# Nanobody mutations against the ribonuclease P protein component

The target was the ribonuclease P protein component from Spirochaetaceae.

Target sequence: MRKNLTKAEILRSKPEISIVFSSKVVYRTQGLHLRIVENDLGWSRVLFTTPRMFRGAVARNRARRHVREVYRLIKGQLRGHYDMAFVLYPGLYEFSDRFLQVETLLRRAEAIPQS

Starting nanobody (the binder), numbered sequentially along the chain: EVQLVESGGGLVQPGGSLRLSCAASGSTFSIATSAWYRQAPGKGRELVAGIDTGGYTNYADSVKGRFTISRDNAKNTLYLQMNSLRPEDTAVYYCAFRLVRLDTNKPKRYWGQGTLVTVSS

Structure prediction before any mutation:
Amino acid sequence: MRKNLTKAEILRSKPEISIVFSSKVVYRTQGLHLRIVENDLGWSRVLFTTPRMFRGAVARNRARRHVREVYRLIKGQLRGHYDMAFVLYPGLYEFSDRFLQVETLLRRAEAIPQS
Amino acid sequence: EVQLVESGGGLVQPGGSLRLSCAASGSTFSIATSAWYRQAPGKGRELVAGIDTGGYTNYADSVKGRFTISRDNAKNTLYLQMNSLRPEDTAVYYCAFRLVRLDTNKPKRYWGQGTLVTVSS
């Protein structure tokens, strides 16, 4: 398992982000939202972002670190090649809570196996 | 509207080279990602190579080291340099662009008409 996501795996350009946020379907659970679309690249890309109301740099960085690590653990199960935007909401969420959030949304999107 | 014009296909001997081009025309869009696909007779369309806005690329295992995707952003033109061609590379090659129209902010995927590449002795 690689220790970090590579630069190629990070979704960063405005038109590419616009495509993901143009998705009609948003998968939601308490603490996390997901937008996800298939891409034409042959690898998956991800963005972890926080809404304006998520105050506190330490709390934002902790949330991003947790969800990023959860994604790193789960990405090997992806059934396709996707561009994904995770929007992280504040809360008293530990690593295991973030794992459930990510897993639940990816299962609902049918992006990973159900079991 | 946006049109994609492919060129550069043809007949070539094994070991030869070809360069495919795909030019996007129109002035009201921003290109996000581009790709080359191919479809051999009796098979499904498969991804050959992709390139993102930052220039990161990926290749199908069957073409790695032989094919190079590139893009000229000033000309909105996508290229596929194909070296060391083999008979199994014979297919219709299609370019694909994902773009966002600037007037509507709507994303759309455009396909070229296809260009035939035949590799035969």

All structures were computed, and each effect was inferred by comparing predicted interfaces rather than measured.

## Candidate 1: A35R

A35R, in CDR1, was predicted to weaken binding greatly relative to the template (the best design so far, here the starting nanobody). Alanine only grazed target D40, and the mutant had no reliable binding mode. Arginine can pair with aspartate, but this position probably lacked room for so long a side chain.

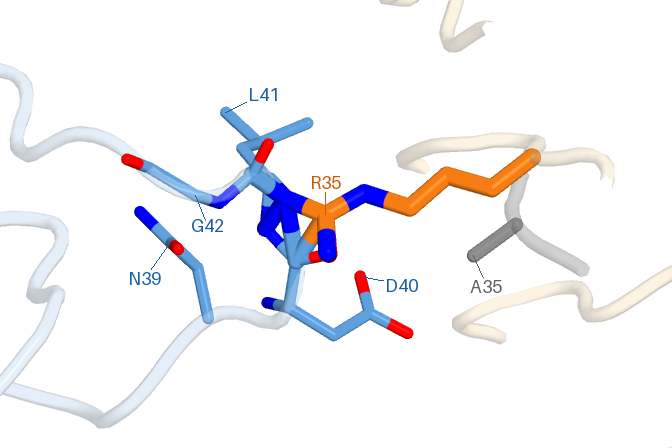
A35R beside target N39, D40, L41 and G42, with the old side chain gray, the new one orange and target residues blue. Only one of the repeated predictions is pictured each time, with dashes for its possible hydrogen bonds; the text counts only contacts that most of the models share.

## Candidate 2: Y56P

Against the template, the CDR2 mutant Y56P was probably a much weaker binder. Tyrosine had rested against target K7, A8 and W43, whereas the mutant could not be placed with confidence. Proline restricts the backbone and lacks an amide hydrogen, so it may have distorted the loop.

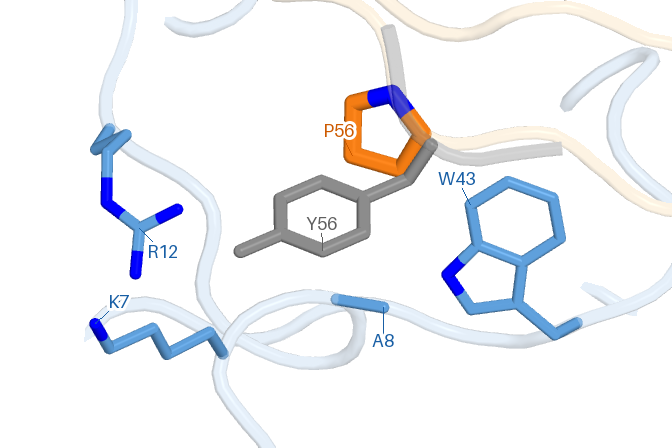
Y56P laid onto the template's pose, near target K7, A8, R12 and W43.

## Candidate 3: D52H

Of the template and the CDR2 mutant D52H, the better predicted binder was the template, by a wide margin. Aspartate lay against target L41 and formed a salt bridge with target R45, despite the like charge of nearby target E16. No dependable complex emerged with histidine, which is bulkier and cannot offer R45 a negative charge.

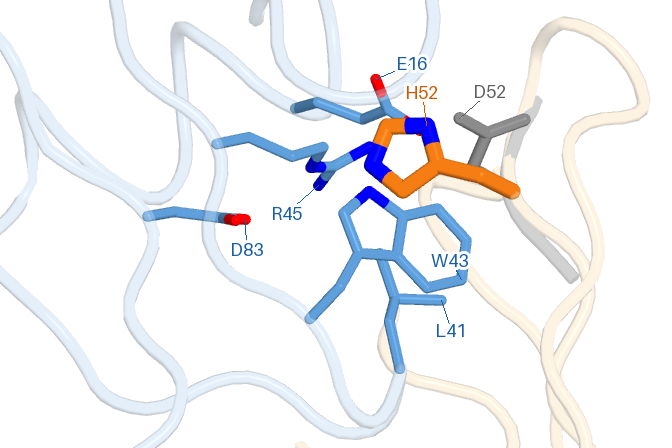
D52H laid onto the template's pose, near target E16, L41, W43, R45 and D83.

## Candidate 4: T33I

T33I, in CDR1, was likely a large setback. Threonine had nestled against target E16 and L41, and the mutant's placement was uncertain. Isoleucine keeps the branched shape but adds bulk and removes the hydroxyl, which may have been a poor fit for this partly polar site.

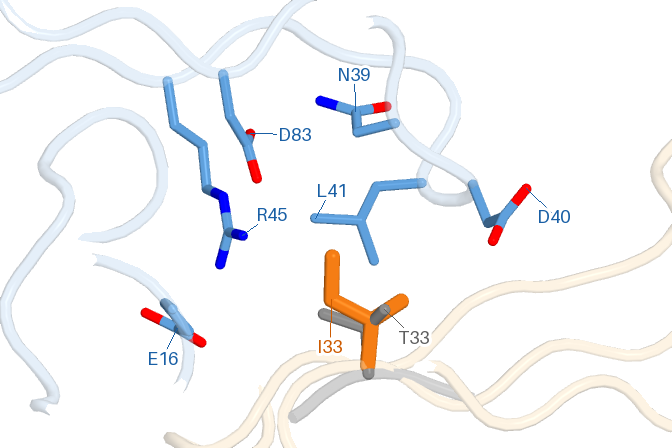
T33I with target E16, N39, D40, L41, R45 and D83.

## Candidate 5: V100H

With V100H, in CDR3, predicted binding deteriorated sharply. Valine had covered target P15 and I19, a nonpolar patch on a helix. The mutant yielded no trustworthy model, suggesting that a larger, polar ring suited this patch less than a compact aliphatic group.

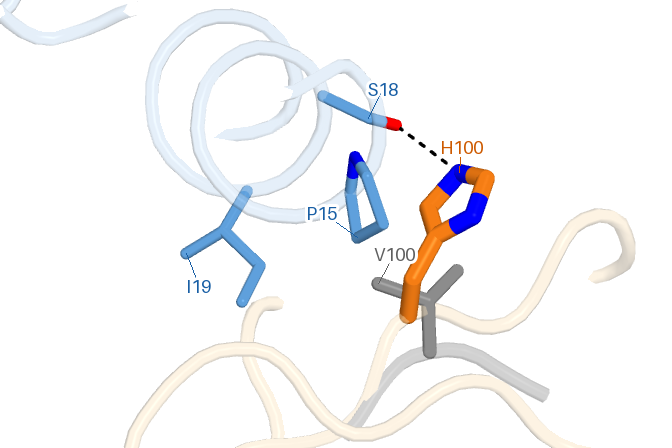
V100H with target P15, S18 and I19.

## Candidate 6: R109K

The CDR3 mutant R109K was probably about as good a binder as the template. Lysine preserved the salt bridge that arginine had made with target D40, so a positive charge on a long side chain seemed sufficient. With no clear gain, R109 was retained.

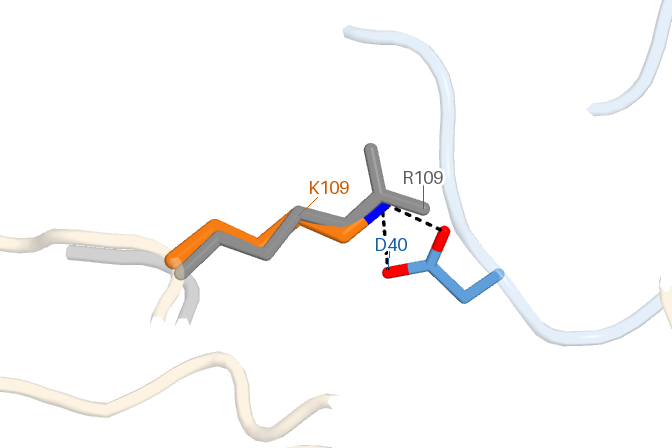
R109K with target D40.

## Candidate 7: N58Q

Between the template and the CDR2 mutant N58Q, the prediction strongly favored the template. Asparagine had hydrogen-bonded to the backbone of target G42 and leaned on target W43. Glutamine, for which no convincing pose was found, carries the same amide one carbon further out and may have overshot that backbone.

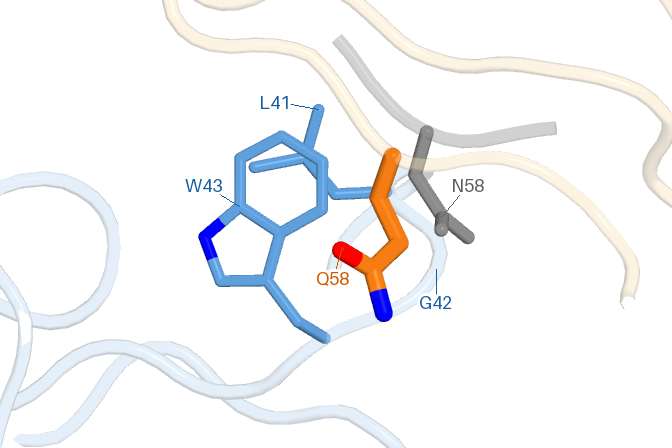
N58Q with target L41, G42 and W43.

## Candidate 8: Y56N

Y56N, in CDR2, was likely an improvement, and it became the template. Asparagine kept tyrosine's contacts with target A8 and W43 but no longer reached target K7. The contacts alone did not explain the gain; a small polar residue may simply have fitted the loop better than either a large ring or proline.

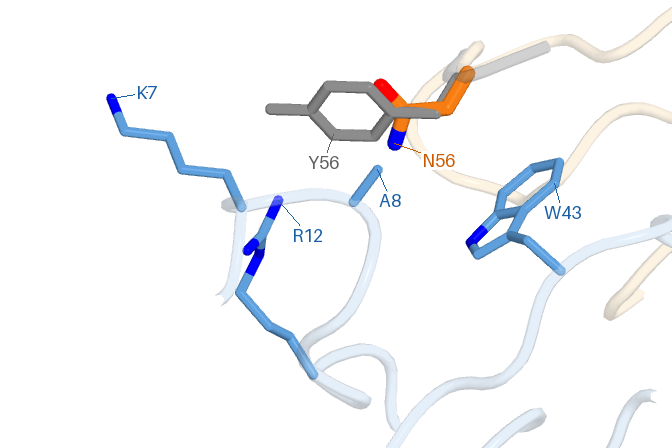
Y56N with target K7, A8, R12 and W43.

## Candidate 9: P107W

For P107W, in CDR3, predicted binding improved greatly. Proline had touched target I19 and S22; tryptophan still lay against I19 and hydrogen-bonded to S22. Elsewhere, binder R98 gained packing with target I19 and N39, and binder R109 with target D40. The broad indole probably seated CDR3 more snugly. The template now carried Y56N and P107W.

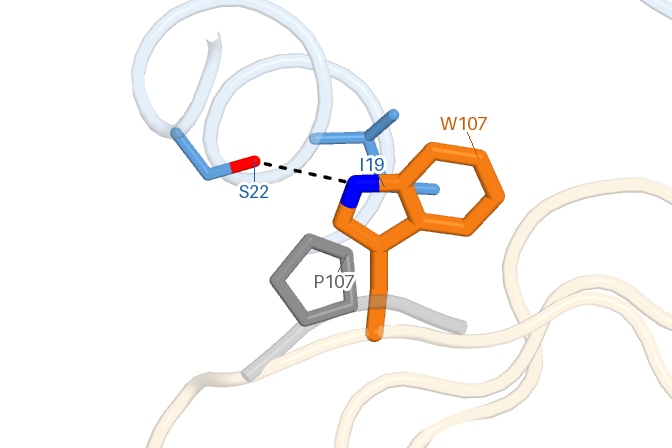
P107W with target I19 and S22.

## Candidate 10: T53S

Compared with the template, the CDR2 mutant T53S was probably an equally good binder. Serine kept the hydrogen bonds to target S13 and E16, including the backbone bond to E16, but lost threonine's packing against E16. The methyl group apparently contributed little, and the template was unchanged.

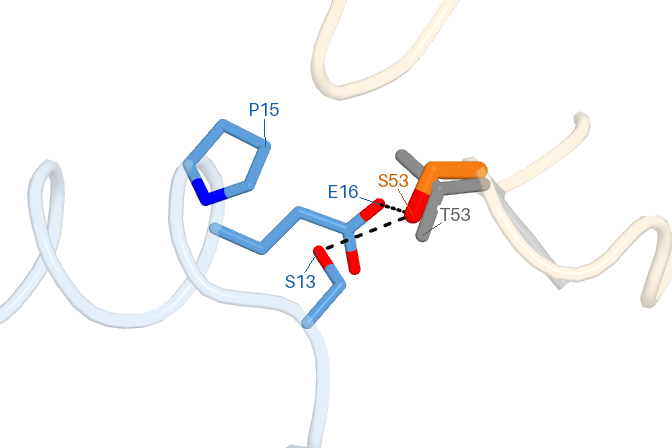
T53S with target S13, P15 and E16.

## Candidate 11: G50E

Of the template and the CDR2 mutant G50E, the template was expected to bind far better. Glycine only brushed target D40, L41 and W43, and the mutant had no well-defined pose. Glutamate probably crowded this target loop while bringing a repulsive charge toward D40.

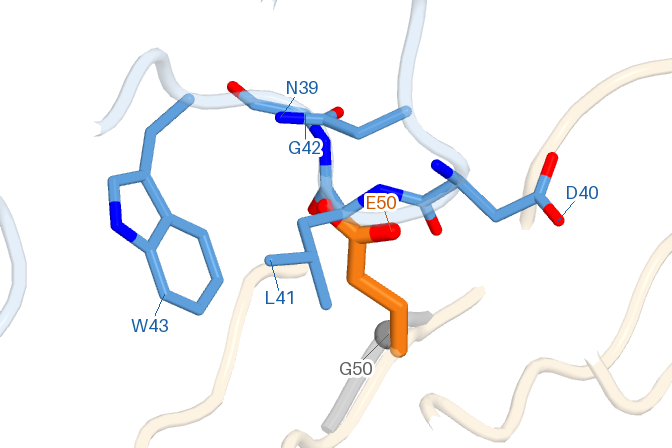
G50E laid onto the template's pose, near target N39, D40, L41, G42 and W43.

## Candidate 12: T33N

T33N, in CDR1, was likely a major step backward. Asparagine still touched target L41, made a backbone hydrogen bond to target E16 and bonded to the backbone of target D40. However, threonine's packing on E16 disappeared, as did that of binder R109 on D40. Neither the new bonds nor the separation of binder D52 from the like-charged E16 compensated. Together with T33I, this suggested a site closely matched to threonine's size and shape.

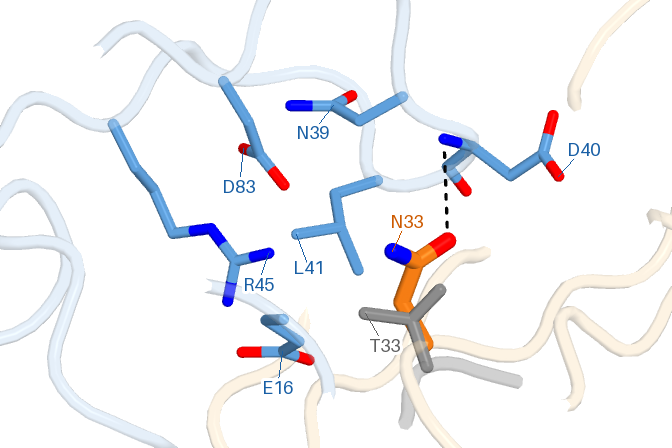
T33N with target E16, N39, D40, L41, R45 and D83.

## Candidate 13: W107V

With W107V, in CDR3, modelled binding fell steeply. Tryptophan had covered target I19 and hydrogen-bonded to target S22, whereas the valine mutant could not be positioned reliably. Since proline had also fared much worse than tryptophan, a small nonpolar side chain appeared insufficient here.

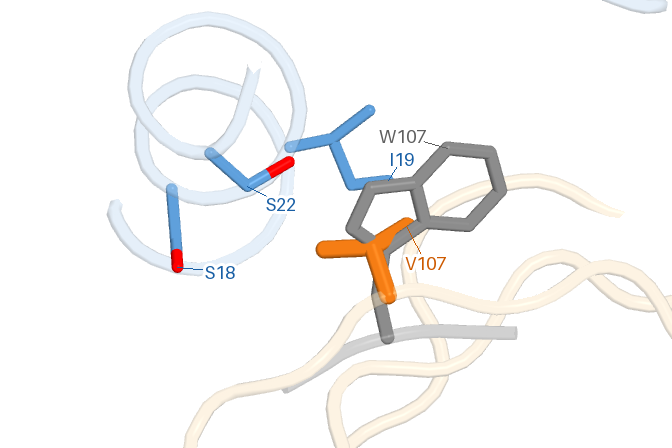
W107V with target S18, I19 and S22.

## Candidate 14: N56H

Relative to the template, the CDR2 mutant N56H was probably the weaker binder. Both residues touched target A8 and W43, so the contacts did not account for the difference. Asparagine had now outperformed both histidine and tyrosine, consistent with a preference for a small, ring-free side chain.

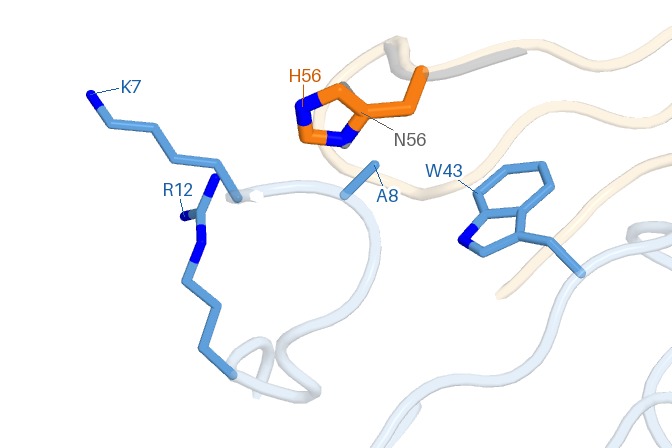
N56H with target K7, A8, R12 and W43.

## Candidate 15: T53Y

Of the template and the CDR2 mutant T53Y, the better predicted binder was the mutant. Tyrosine gave up threonine's side-chain hydrogen bonds to target S13 and E16, kept the backbone bond to E16, and spread across S13, P15 and E16. Binder framework residue L47 also gained contact with target L41. Broader packing apparently outweighed the lost bonds, and T53Y joined Y56N and P107W in the template.

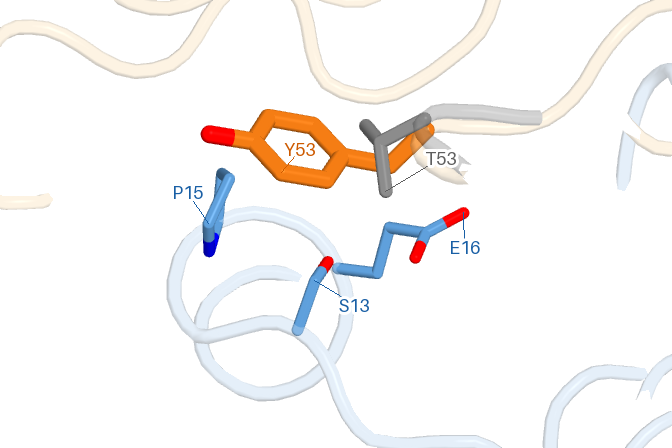
T53Y with target S13, P15 and E16.

## Candidate 16: D52R

D52R, in CDR2, was likely a severe setback. Aspartate had sat against target L41 and W43 and paired with target R45, and no credible complex was obtained without it. Arginine might have complemented target E16, but it would also have faced R45 with a like charge. As with histidine, added bulk and the lost salt bridge were plausible causes.

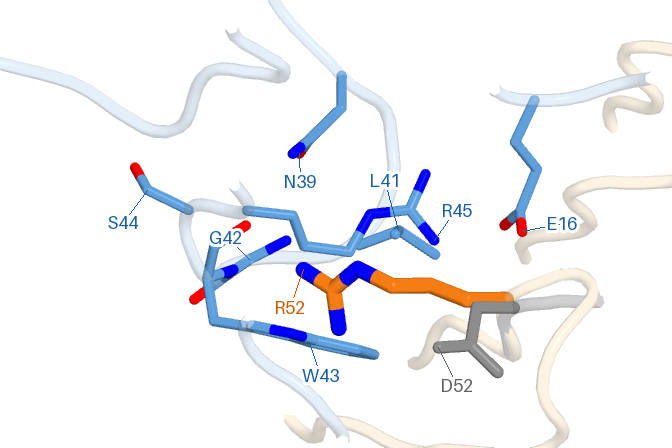
D52R laid onto the template's pose, near target E16, N39, L41, G42, W43, S44 and R45.

## Candidate 17: Y53H

For Y53H, in CDR2, predicted binding held roughly steady. Histidine reproduced tyrosine's packing against target S13, P15 and E16 and kept the backbone hydrogen bond to E16. A flat ring, rather than tyrosine in particular, seemed to be what mattered. Y53 remained in the template.

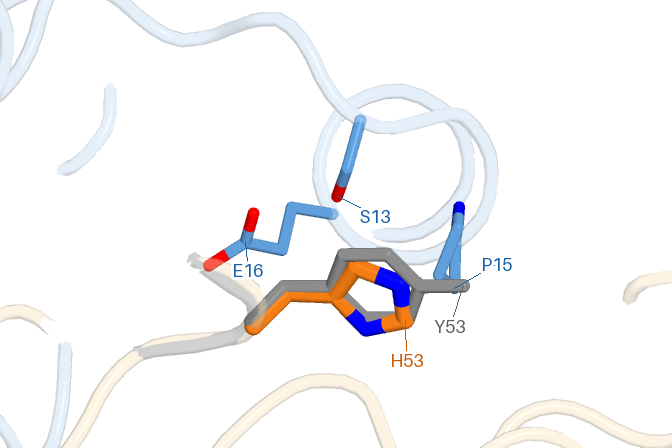
Y53H with target S13, P15 and E16.

## Candidate 18: N58I

Against the template, the CDR2 mutant N58I was probably a far weaker binder. Isoleucine still touched target W43 but could not make asparagine's hydrogen bonds to the backbone of target L41 and G42, and the pose shifted. Binder Y37 traded its hydrogen bond to the target D40 side chain for bonds to the D40 and L41 backbone and packing on L41. Binder A32 lost contact with target P15, and binder T33 with target E16. Together with N58Q, this suggested that an amide of the right reach anchored the pose.

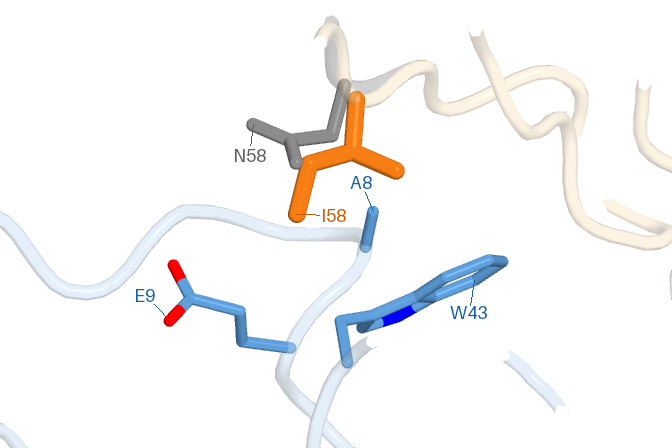
N58I with the template laid onto the mutant's pose, near target A8, E9 and W43.

## Candidate 19: R98S

Between the template and the CDR3 mutant R98S, the template was the much stronger predicted binder. Arginine had lain along target I19 and N39, hydrogen-bonded to the backbone of target E38 and formed a salt bridge with target D40. Serine scarcely reached I19 and D40, and binder L47 lost contact with target L41. Although binder W107 regained a hydrogen bond to target S22 that had lapsed in the template, arginine's length and charge seemed to matter far more.

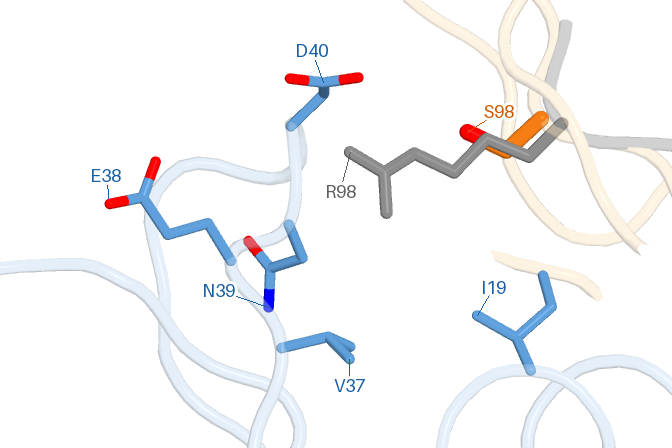
R98S with target I19, V37, E38, N39 and D40.

## Final design and the target's preferences

The best design carried T53Y, Y56N and P107W. Its interface was modelled with confidence, and it was predicted to bind far better than the starting nanobody.

Final sequence: EVQLVESGGGLVQPGGSLRLSCAASGSTFSIATSAWYRQAPGKGRELVAGIDYGGNTNYADSVKGRFTISRDNAKNTLYLQMNSLRPEDTAVYYCAFRLVRLDTNKWKRYWGQGTLVTVSS

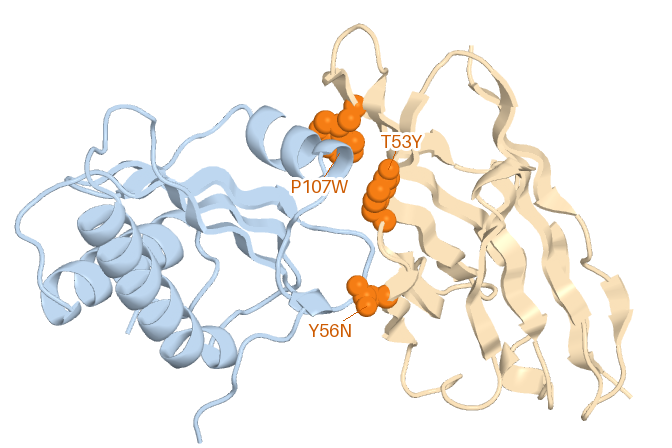
The whole final complex, with the target pale blue, the binder pale orange and side chains that differ from the start as orange spheres.

Around the target loop from N39 to W43, the predictions favored precisely placed polar groups. Target D40 was met by binder Y37, by a long, positive R98, and by either arginine or lysine at 109. Binder N58 held the loop backbone, and D52 paired with neighboring target R45. Binder T33 fitted between target E16 and L41, while asparagine was the best residue tried at 56, against target A8 and W43.

Along the target surface from S13 to S22, the predictions favored broad packing: tyrosine or histidine at binder 53 over S13, P15 and E16, compact nonpolar V100 over P15 and I19, and tryptophan at 107 against I19.

They disfavored large charged residues at binder 35 and 50, proline or aromatic rings at 56, histidine at 100, and small side chains at 98 and 107. Every replacement tried for binder T33, D52 and N58, even the conservative N58Q, was predicted to weaken binding greatly.